An arginine sits near the start of the target chain, a positive charge at the edge of a site rich in isoleucine and other nonpolar residues. The target is a CatB-related O-acetyltransferase from Enterobacterales, and the binder is a 67-residue miniprotein.

Target sequence: MTIGRYCSIAKNVKIMGSQHPTNWFTTSPIVYRDEFSIKEIAGISLTEGMYFNETLPAPKIGHDVWIGEGAILKGGIVVSDGAIIAANAVVTKDVPPYAVVAGVPARVIKYRFEPQIIRALVASSWWDYDFASLPKISDINLFLEEFNSGVSSGYINKAAIKMINISDVISSLK

Starting binder: QDLAEFLDKVYEVYRLIQKVKNAKSKKEKKKALKKLVKFVEENGIGDVDILVDQYGVVSVENFPKQQ

Structure prediction before any mutation:
Amino acid sequence: MTIGRYCSIAKNVKIMGSQHPTNWFTTSPIVYRDEFSIKEIAGISLTEGMYFNETLPAPKIGHDVWIGEGAILKGGIVVSDGAIIAANAVVTKDVPPYAVVAGVPARVIKYRFEPQIIRALVASSWWDYDFASLPKISDINLFLEEFNSGVSSGYINKAAIKMINISDVISSLK
Amino acid sequence: QDLAEFLDKVYEVYRLIQKVKNAKSKKEKKKALKKLVKFVEENGIGDVDILVDQYGVVSVENFPKQQ
């Protein structure tokens, strides 16, 4: 699972991590899970020759994503940078950058900014830069002007980000 | 699986790591390290990659794919 920088995730956000075959004669895992084998009774496995990958990969959550309380995310989706997921939304498809999605099933109800601004924000990768040096400006056009100028002039530099594996750090601390 | 709960655990692990690193004595360090190890084991989060800056802004990534 990946969760980017500057995310705000409310309580009770859940992931749908499994699936069933919808185009087989049955959706039941009795035909594809080994724990349903009746080998002692019939001397054969019911799952012989039938395989189904029921596990969905974890979702990828980008930077500056806001996820409202009680939202449900399907495994395998990408929630792009700057996206907003409304409370109680059921998100079964990828969410575009800076989109606001809501409902069951969730759909795009608006975008946070005009397309040109979205493209500039995505291209800026502002979440990779030193937080203290970022322009503290609420007007988005002025923010982008000052950010781009500051990066070009060397006033705004990349953040010093360290990767920490939890098990490795524990080993190194003793 | 609750995502907010998962992130809270990641922040707590980072806080406990800082406690071990900032310990002033061997006794304090040993106590903090024991607490960190217990928390990681109880929550099954040892195999998590944390990316963090000097301000404590955190992101989470899985291990790279096996080659």
């Amino acid at each position: 699972m990946t969760i980017g920088r500057y995310c705000s995730i409310a309580k009770n956000v859940k992931i749908m991590g499994s699936q069933h075959p919808t185009n087989w004669f049955t959706t039941s895992p009795i035909v594809y899970r080994d724990e349903f084998s009746i080998k002692e009774i019939a001397g054969i496995s019911l799952t012989e020759g039938m395989y189904f990958n029921e596990t969905l990969p974890a979702p990828k959550i980008g930077h500056d994503v806001w996820i409202g309380e009680g939202a449900i995310l399907k495994g395998g989706i990408v929630v792009s940078d700057g996206a907003i997921i409304a409370a109680n939304a059921v998100v079964t498809k990828d969410v575009p950058p800076y989109a606001v999605v809501a409902g069951v099933p969730a759909r795009v109800i608006k975008y946070r900014f005009e397309p040109q601004i979205i493209r500039a924000l995505v291209a800026s990768s502002w979440w990779d830069y030193d937080f203290a040096s970022l322009p503290k400006i609420s007007d988005i056009n002025l923010f982008l002007e000052e950010f781009n100028s500051g990066v070009s002039s060397g006033y705004i530099n990349k953040a010093a980000i360290k990767m920490i594996n939890i098990s490795d750090v524990i080993s190194s601390l003793k | 699986q609750d995502l907010a709960e998962f992130l809270d655990k990641v922040y707590e692990v980072y806080r406990l790591i800082q406690k071990v690193k900032n310990a002033k004595s061997k006794k304090e360090k040993k106590k903090a390290l024991k607490k960190l190890v217990k928390f990681v084991e109880e929550n099954g989060i040892g195999d998590v990659d944390i990316l963090v800056d000097q301000y404590g802004v955190v992101s989470v990534e899985n291990f790279p794919k096996q080659q």

All structures and binding effects described here, however plausible, are computed and have not been measured.

The binder's two helices touch the target around I9 and along its final helix, I166 to L173. Its first strand pairs with target K162 and I164, and its second runs along target M1 to R5, the arginine. Each step mutates the incumbent, the best binder so far.

## Step 1: Three nonpolar swaps

What follows from V20→L + L36→M + L51→V? The design is expected to bind about as well as the start, which remains the incumbent. Binder L20 still rests on target L173, but M36 only grazes target I170, and V51 keeps target I161 while losing M163. The side chains all stay nonpolar, which may explain the tolerance, though their separate effects are unknown.

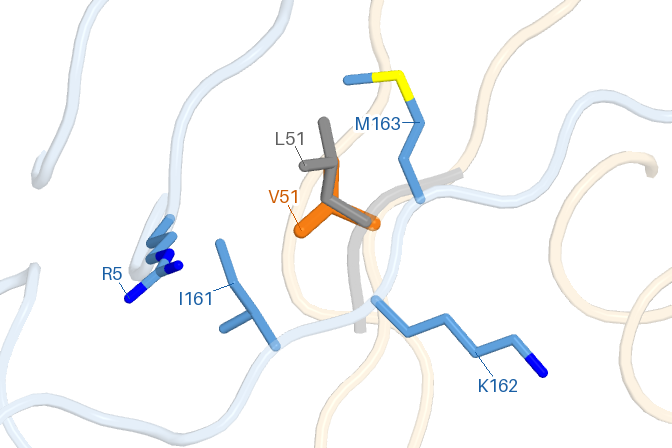
L51→V beside target R5, I161, K162 and M163, with the old side chain gray, the new one orange and target residues blue. Dashes in these pictures mark polar contacts in a single prediction; the description keeps to bonds found in a majority of the models.

## Step 2: Glycine in the first helix

Does A4→G matter? It gives what is expected to be a stronger binder, and becomes the incumbent. The alanine only brushes target I9, A10 and K11, and glycine brushes the first two. Nearby, binder D2 gains packing on target K11 and N12, and binder L3 on target I3. Removing the methyl may let this end of the helix settle closer, despite glycine's usual cost in a helix.

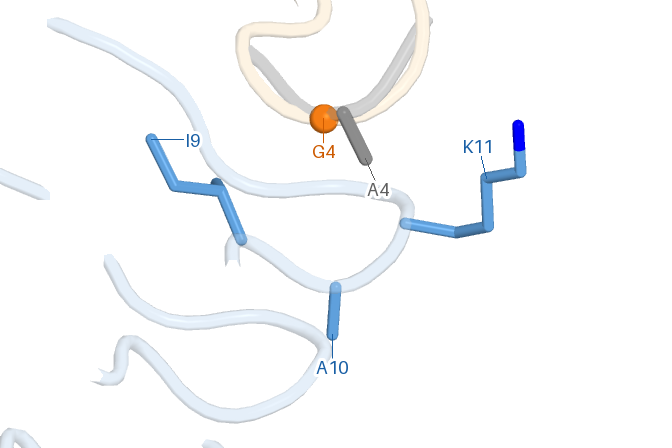
A4→G with target I9, A10 and K11.

## Step 3: Moving charges

How does D2→F + S59→D + K65→E fare? A much weaker binder is expected, so the incumbent stays. Binder F2 lies against target N12 and K14, without the aspartate's hydrogen bond to the N12 backbone. Binder D59 keeps the serine's contact with target G4 but loses R5, despite their opposite charges. Binder position 65 goes from slight contact with target N165 to nothing steady. This step alone cannot assign the blame.

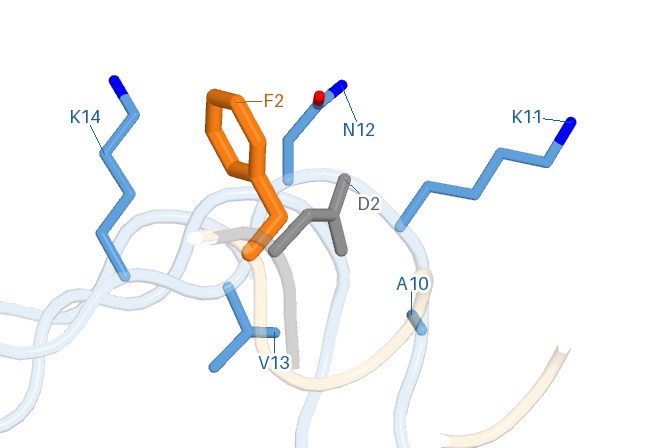
D2→F with target A10 through K14.

## Step 4: Tyrosine at position 2

What about D2→Y alone? Expected binding is essentially unchanged, and the mutation is not kept. Like phenylalanine, the tyrosine leans on target N12 and K14 and gives up the hydrogen bond to N12, which binder E5 now supplies. A ring seems acceptable here, pointing suspicion in step 3 toward the other mutations.

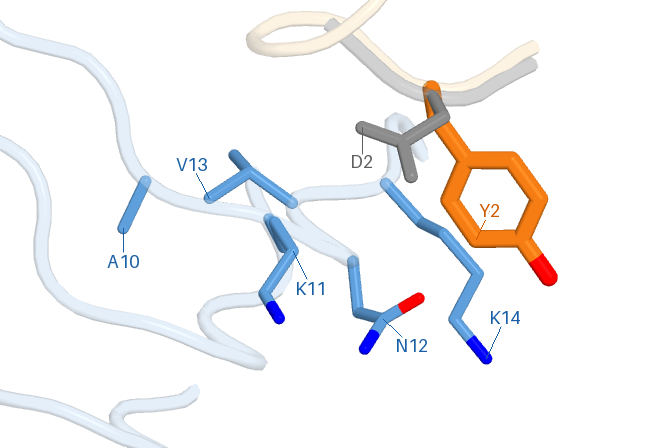
D2→Y with target A10 through K14.

## Step 5: Lysine to arginine

Does K21→R make a difference? The result is expected to be neither a stronger nor a weaker binder, so lysine stays. The lysine lies against target L173, whereas arginine only skims V169 and L173. That contact probably contributes little.

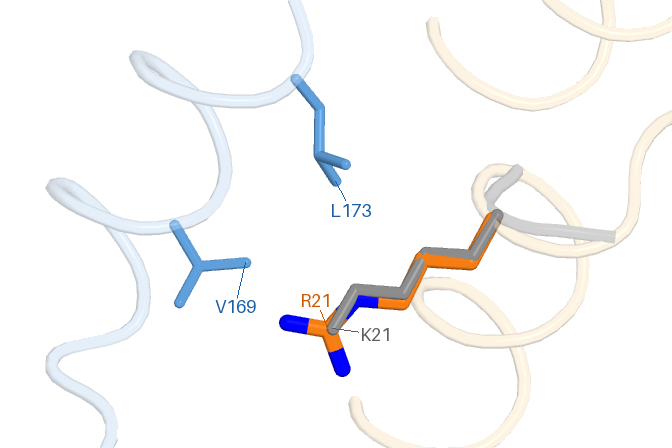
K21→R with target V169 and L173.

## Step 6: A hydroxyl on the second strand

What does F63→Y do? This design is expected to be a stronger binder and takes over as incumbent. The phenylalanine touches target M163, while the tyrosine instead makes a backbone hydrogen bond with target M1, and binder D49 picks up M163. Longer strand pairing may account for the gain, but the contacts show no direct role for the hydroxyl.

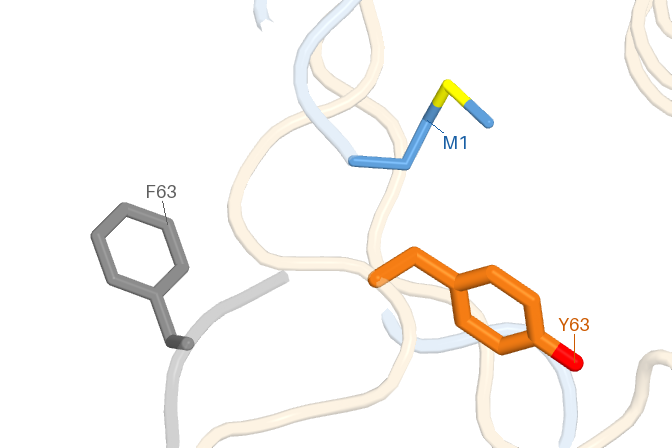
F63→Y near target M1, with the old binder laid onto the new pose.

## Step 7: Leucine at position 59

What happens with S59→L? The mutant is expected to be a far weaker binder and is dropped. Serine fits against target G4 and R5, while leucine shifts to I3 and G4. Further along, binder N62 and Y63 both lose their backbone bonds to target M1. The larger side chain seems to pry the strands apart. Aspartate in step 3 also lost R5, consistent with a spot suited to a small, neutral residue.

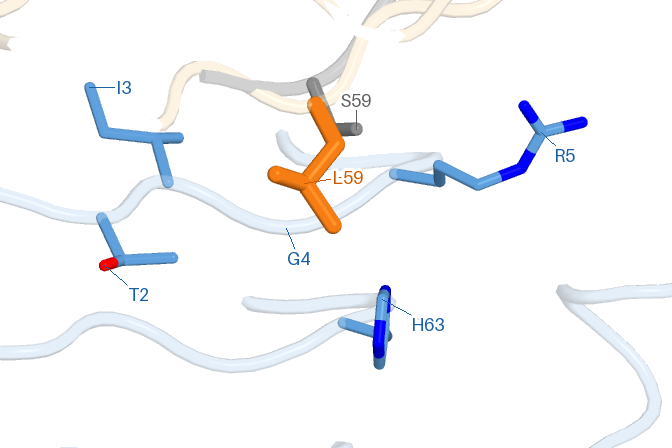
S59→L with target T2, I3, G4, R5 and H63.

## Step 8: Tyrosine at position 53

And D53→Y? Expect a much weaker binder, leaving the incumbent in place. The aspartate forms a salt bridge with target R5. Tyrosine hydrogen-bonds to R5 and lies against it, A159 and I161, but has no charge to offer. Binder Y55 also loses its hydrogen bond and packing with target D130. The new surface contact apparently cannot repay these losses.

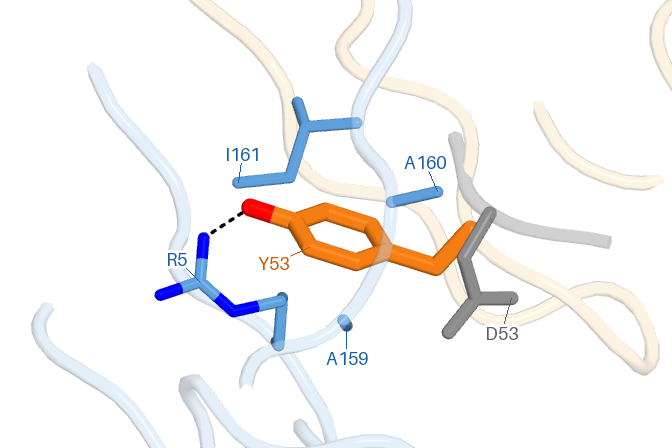
D53→Y with target R5, A159, A160 and I161.

## Step 9: Arginine at position 57

Where does V57→R lead? It leads to a design expected to be a far weaker binder, which is discarded. Valine nestles against target R5 and Y6, with its backbone hydrogen-bonded to R5. The new arginine reaches target Y6 and F131 but leaves R5, and binder D53 loses its salt bridge. A second positive charge plausibly disturbs the arrangement around R5.

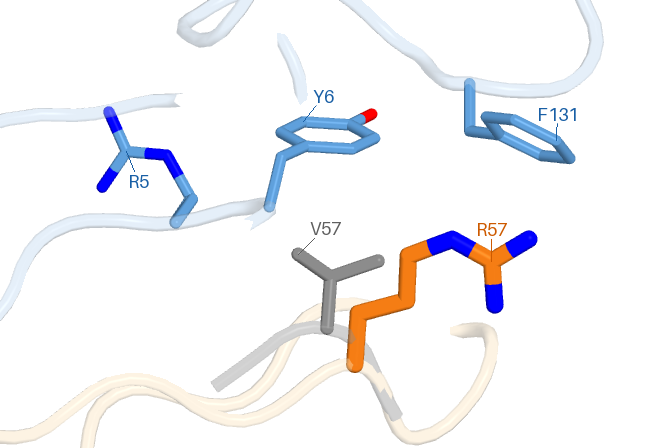
V57→R with target R5, Y6 and F131.

## Step 10: Phenylalanine on the first strand

How does I50→F compare? It is expected to be a comparable binder, and isoleucine is retained. The ring preserves the backbone pairing and packing with target I164 and also reaches I166, while binder V57 loses its backbone bond to target R5. This nonpolar patch seems to have room for a ring without rewarding it.

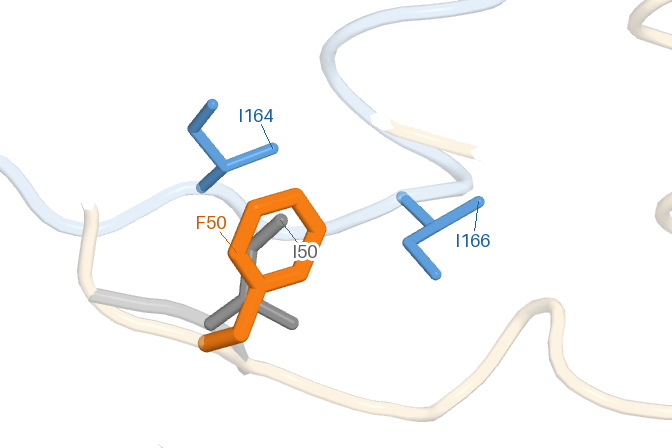
I50→F with target I164 and I166.

## Step 11: Asparagine at position 3

What comes of L3→N? A weaker binder is expected, and leucine stays. The leucine sits among target M1, I3, I9 and V13. Asparagine keeps the backbone pairing with V13 and adds a hydrogen bond there, but its packing shrinks to target M1 and I15. A polar amide is probably a poor filling for this greasy pocket.

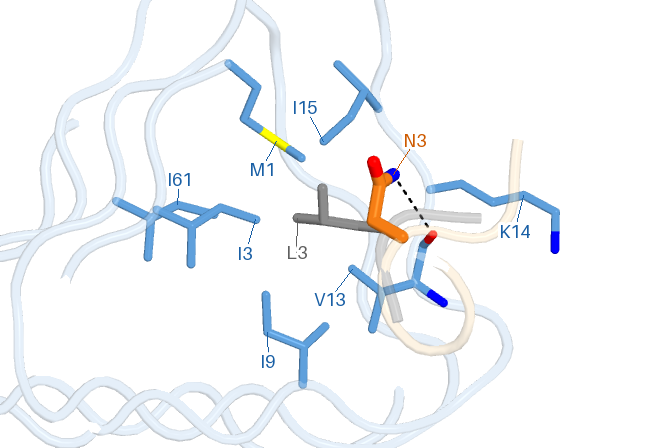
L3→N with target M1, I3, I9, V13, K14, I15 and I61.

## Step 12: Phenylalanine in the second helix

Does L36→F shift the balance? No real change in binding is expected, and the incumbent holds. Leucine touches target I170, and phenylalanine spreads across I166, V169 and I170. However, binder K21, L33 and V48 each lose packing on the same target helix, so the ring may simply displace its neighbours.

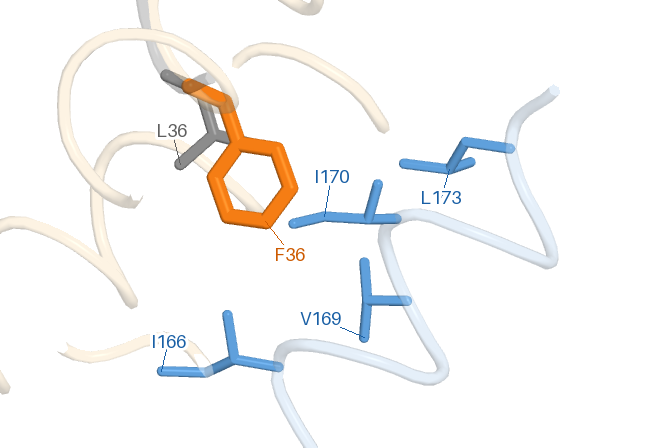
L36→F with target I166, V169, I170 and L173.

## Step 13: Changes on both strands

What is the effect of L51→V + V57→R + N62→H? The combination is expected to be a much weaker binder and is set aside. Binder V51 keeps the leucine's contacts with target I161 and M163, while H62 loses the backbone bond to target M1. Binder R57 again leaves target R5, and the salt bridge from binder D53 again breaks. Given step 9, V57→R could explain the drop by itself.

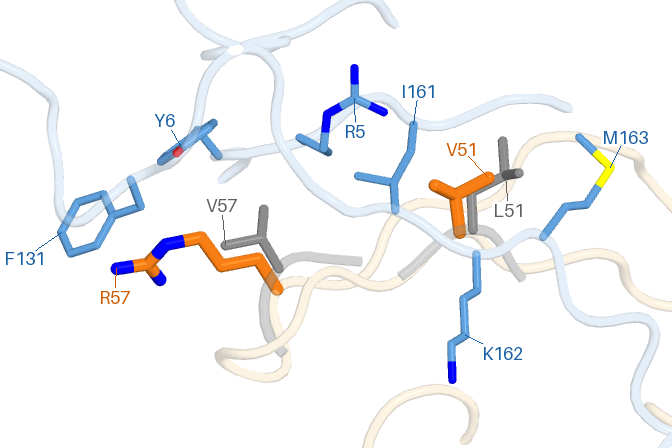
L51→V and V57→R with target R5, Y6, F131, I161, K162 and M163.

## Step 14: Three larger side chains

How about V20→R + L36→F + I50→Y? Here the expectation is a far weaker binder, so none is kept. Binder R20 still touches target L173, F36 spreads as in step 12, and Y50 adds target I166 to its contact with I164. Since phenylalanine was tolerated separately at 36 and 50, the trouble may be a charge or hydroxyl against nonpolar surface, or combined crowding. The contacts do not settle which.

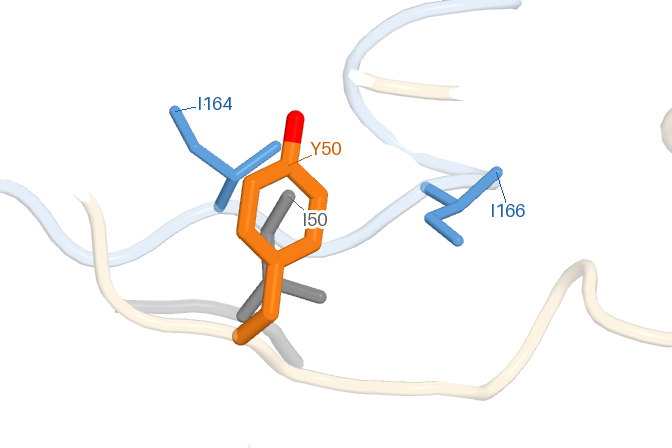
I50→Y with target I164 and I166.

## Step 15: The chain's start and the first strand

What does Q1→M + V48→L + L51→V bring? The design is expected to be a stronger binder and becomes the incumbent. Where glutamine only grazes target V13 to I15, the methionine settles against the target's own M1. Binder L48 keeps the valine's backbone bond and packing with target I166, and V51 keeps target I161 and M163. Binder K29 gains a hydrogen bond to the backbone of target L173. Added nonpolar contact may help, but no single mutation can be credited.

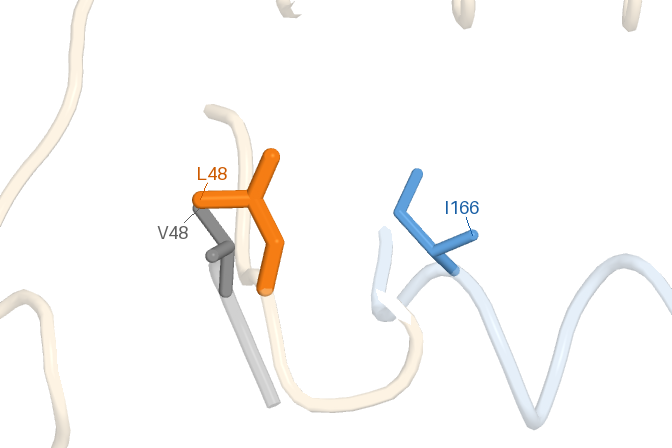
V48→L with target I166.

## What the target wants

The best design overall carries Q1→M + A4→G + V48→L + L51→V + F63→Y and is expected to be a much stronger binder than the start, with a confidently predicted interface.

Final binder: MDLGEFLDKVYEVYRLIQKVKNAKSKKEKKKALKKLVKFVEENGIGDLDIVVDQYGVVSVENYPKQQ

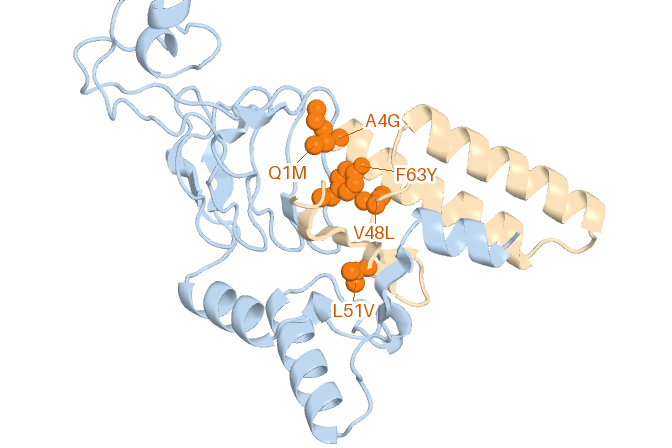
The final complex, target pale blue and binder pale orange, with side chains that differ from the start shown as orange spheres.

The predictions favor preserving the arrangement around target R5: an acidic residue at binder position 53, a compact nonpolar one at 57 and a small, neutral one at 59. They also favor intact backbone pairing, from binder 48, 50 and 52 to target I166, I164 and K162, and from binder 60, 62 and 63 to target I3 and M1.

Nonpolar side chains suit binder position 3, in the pocket by target I9 and V13, and positions 20, 36 and 50, facing the target's final strand and helix. Glycine at binder 4 and tyrosine at 63 are each favored, while a ring at 2, 36 or 50 brings no predicted gain. The changes to avoid are a polar residue at 3, loss of the charge at 53, a positive charge at 57 and bulk at 59.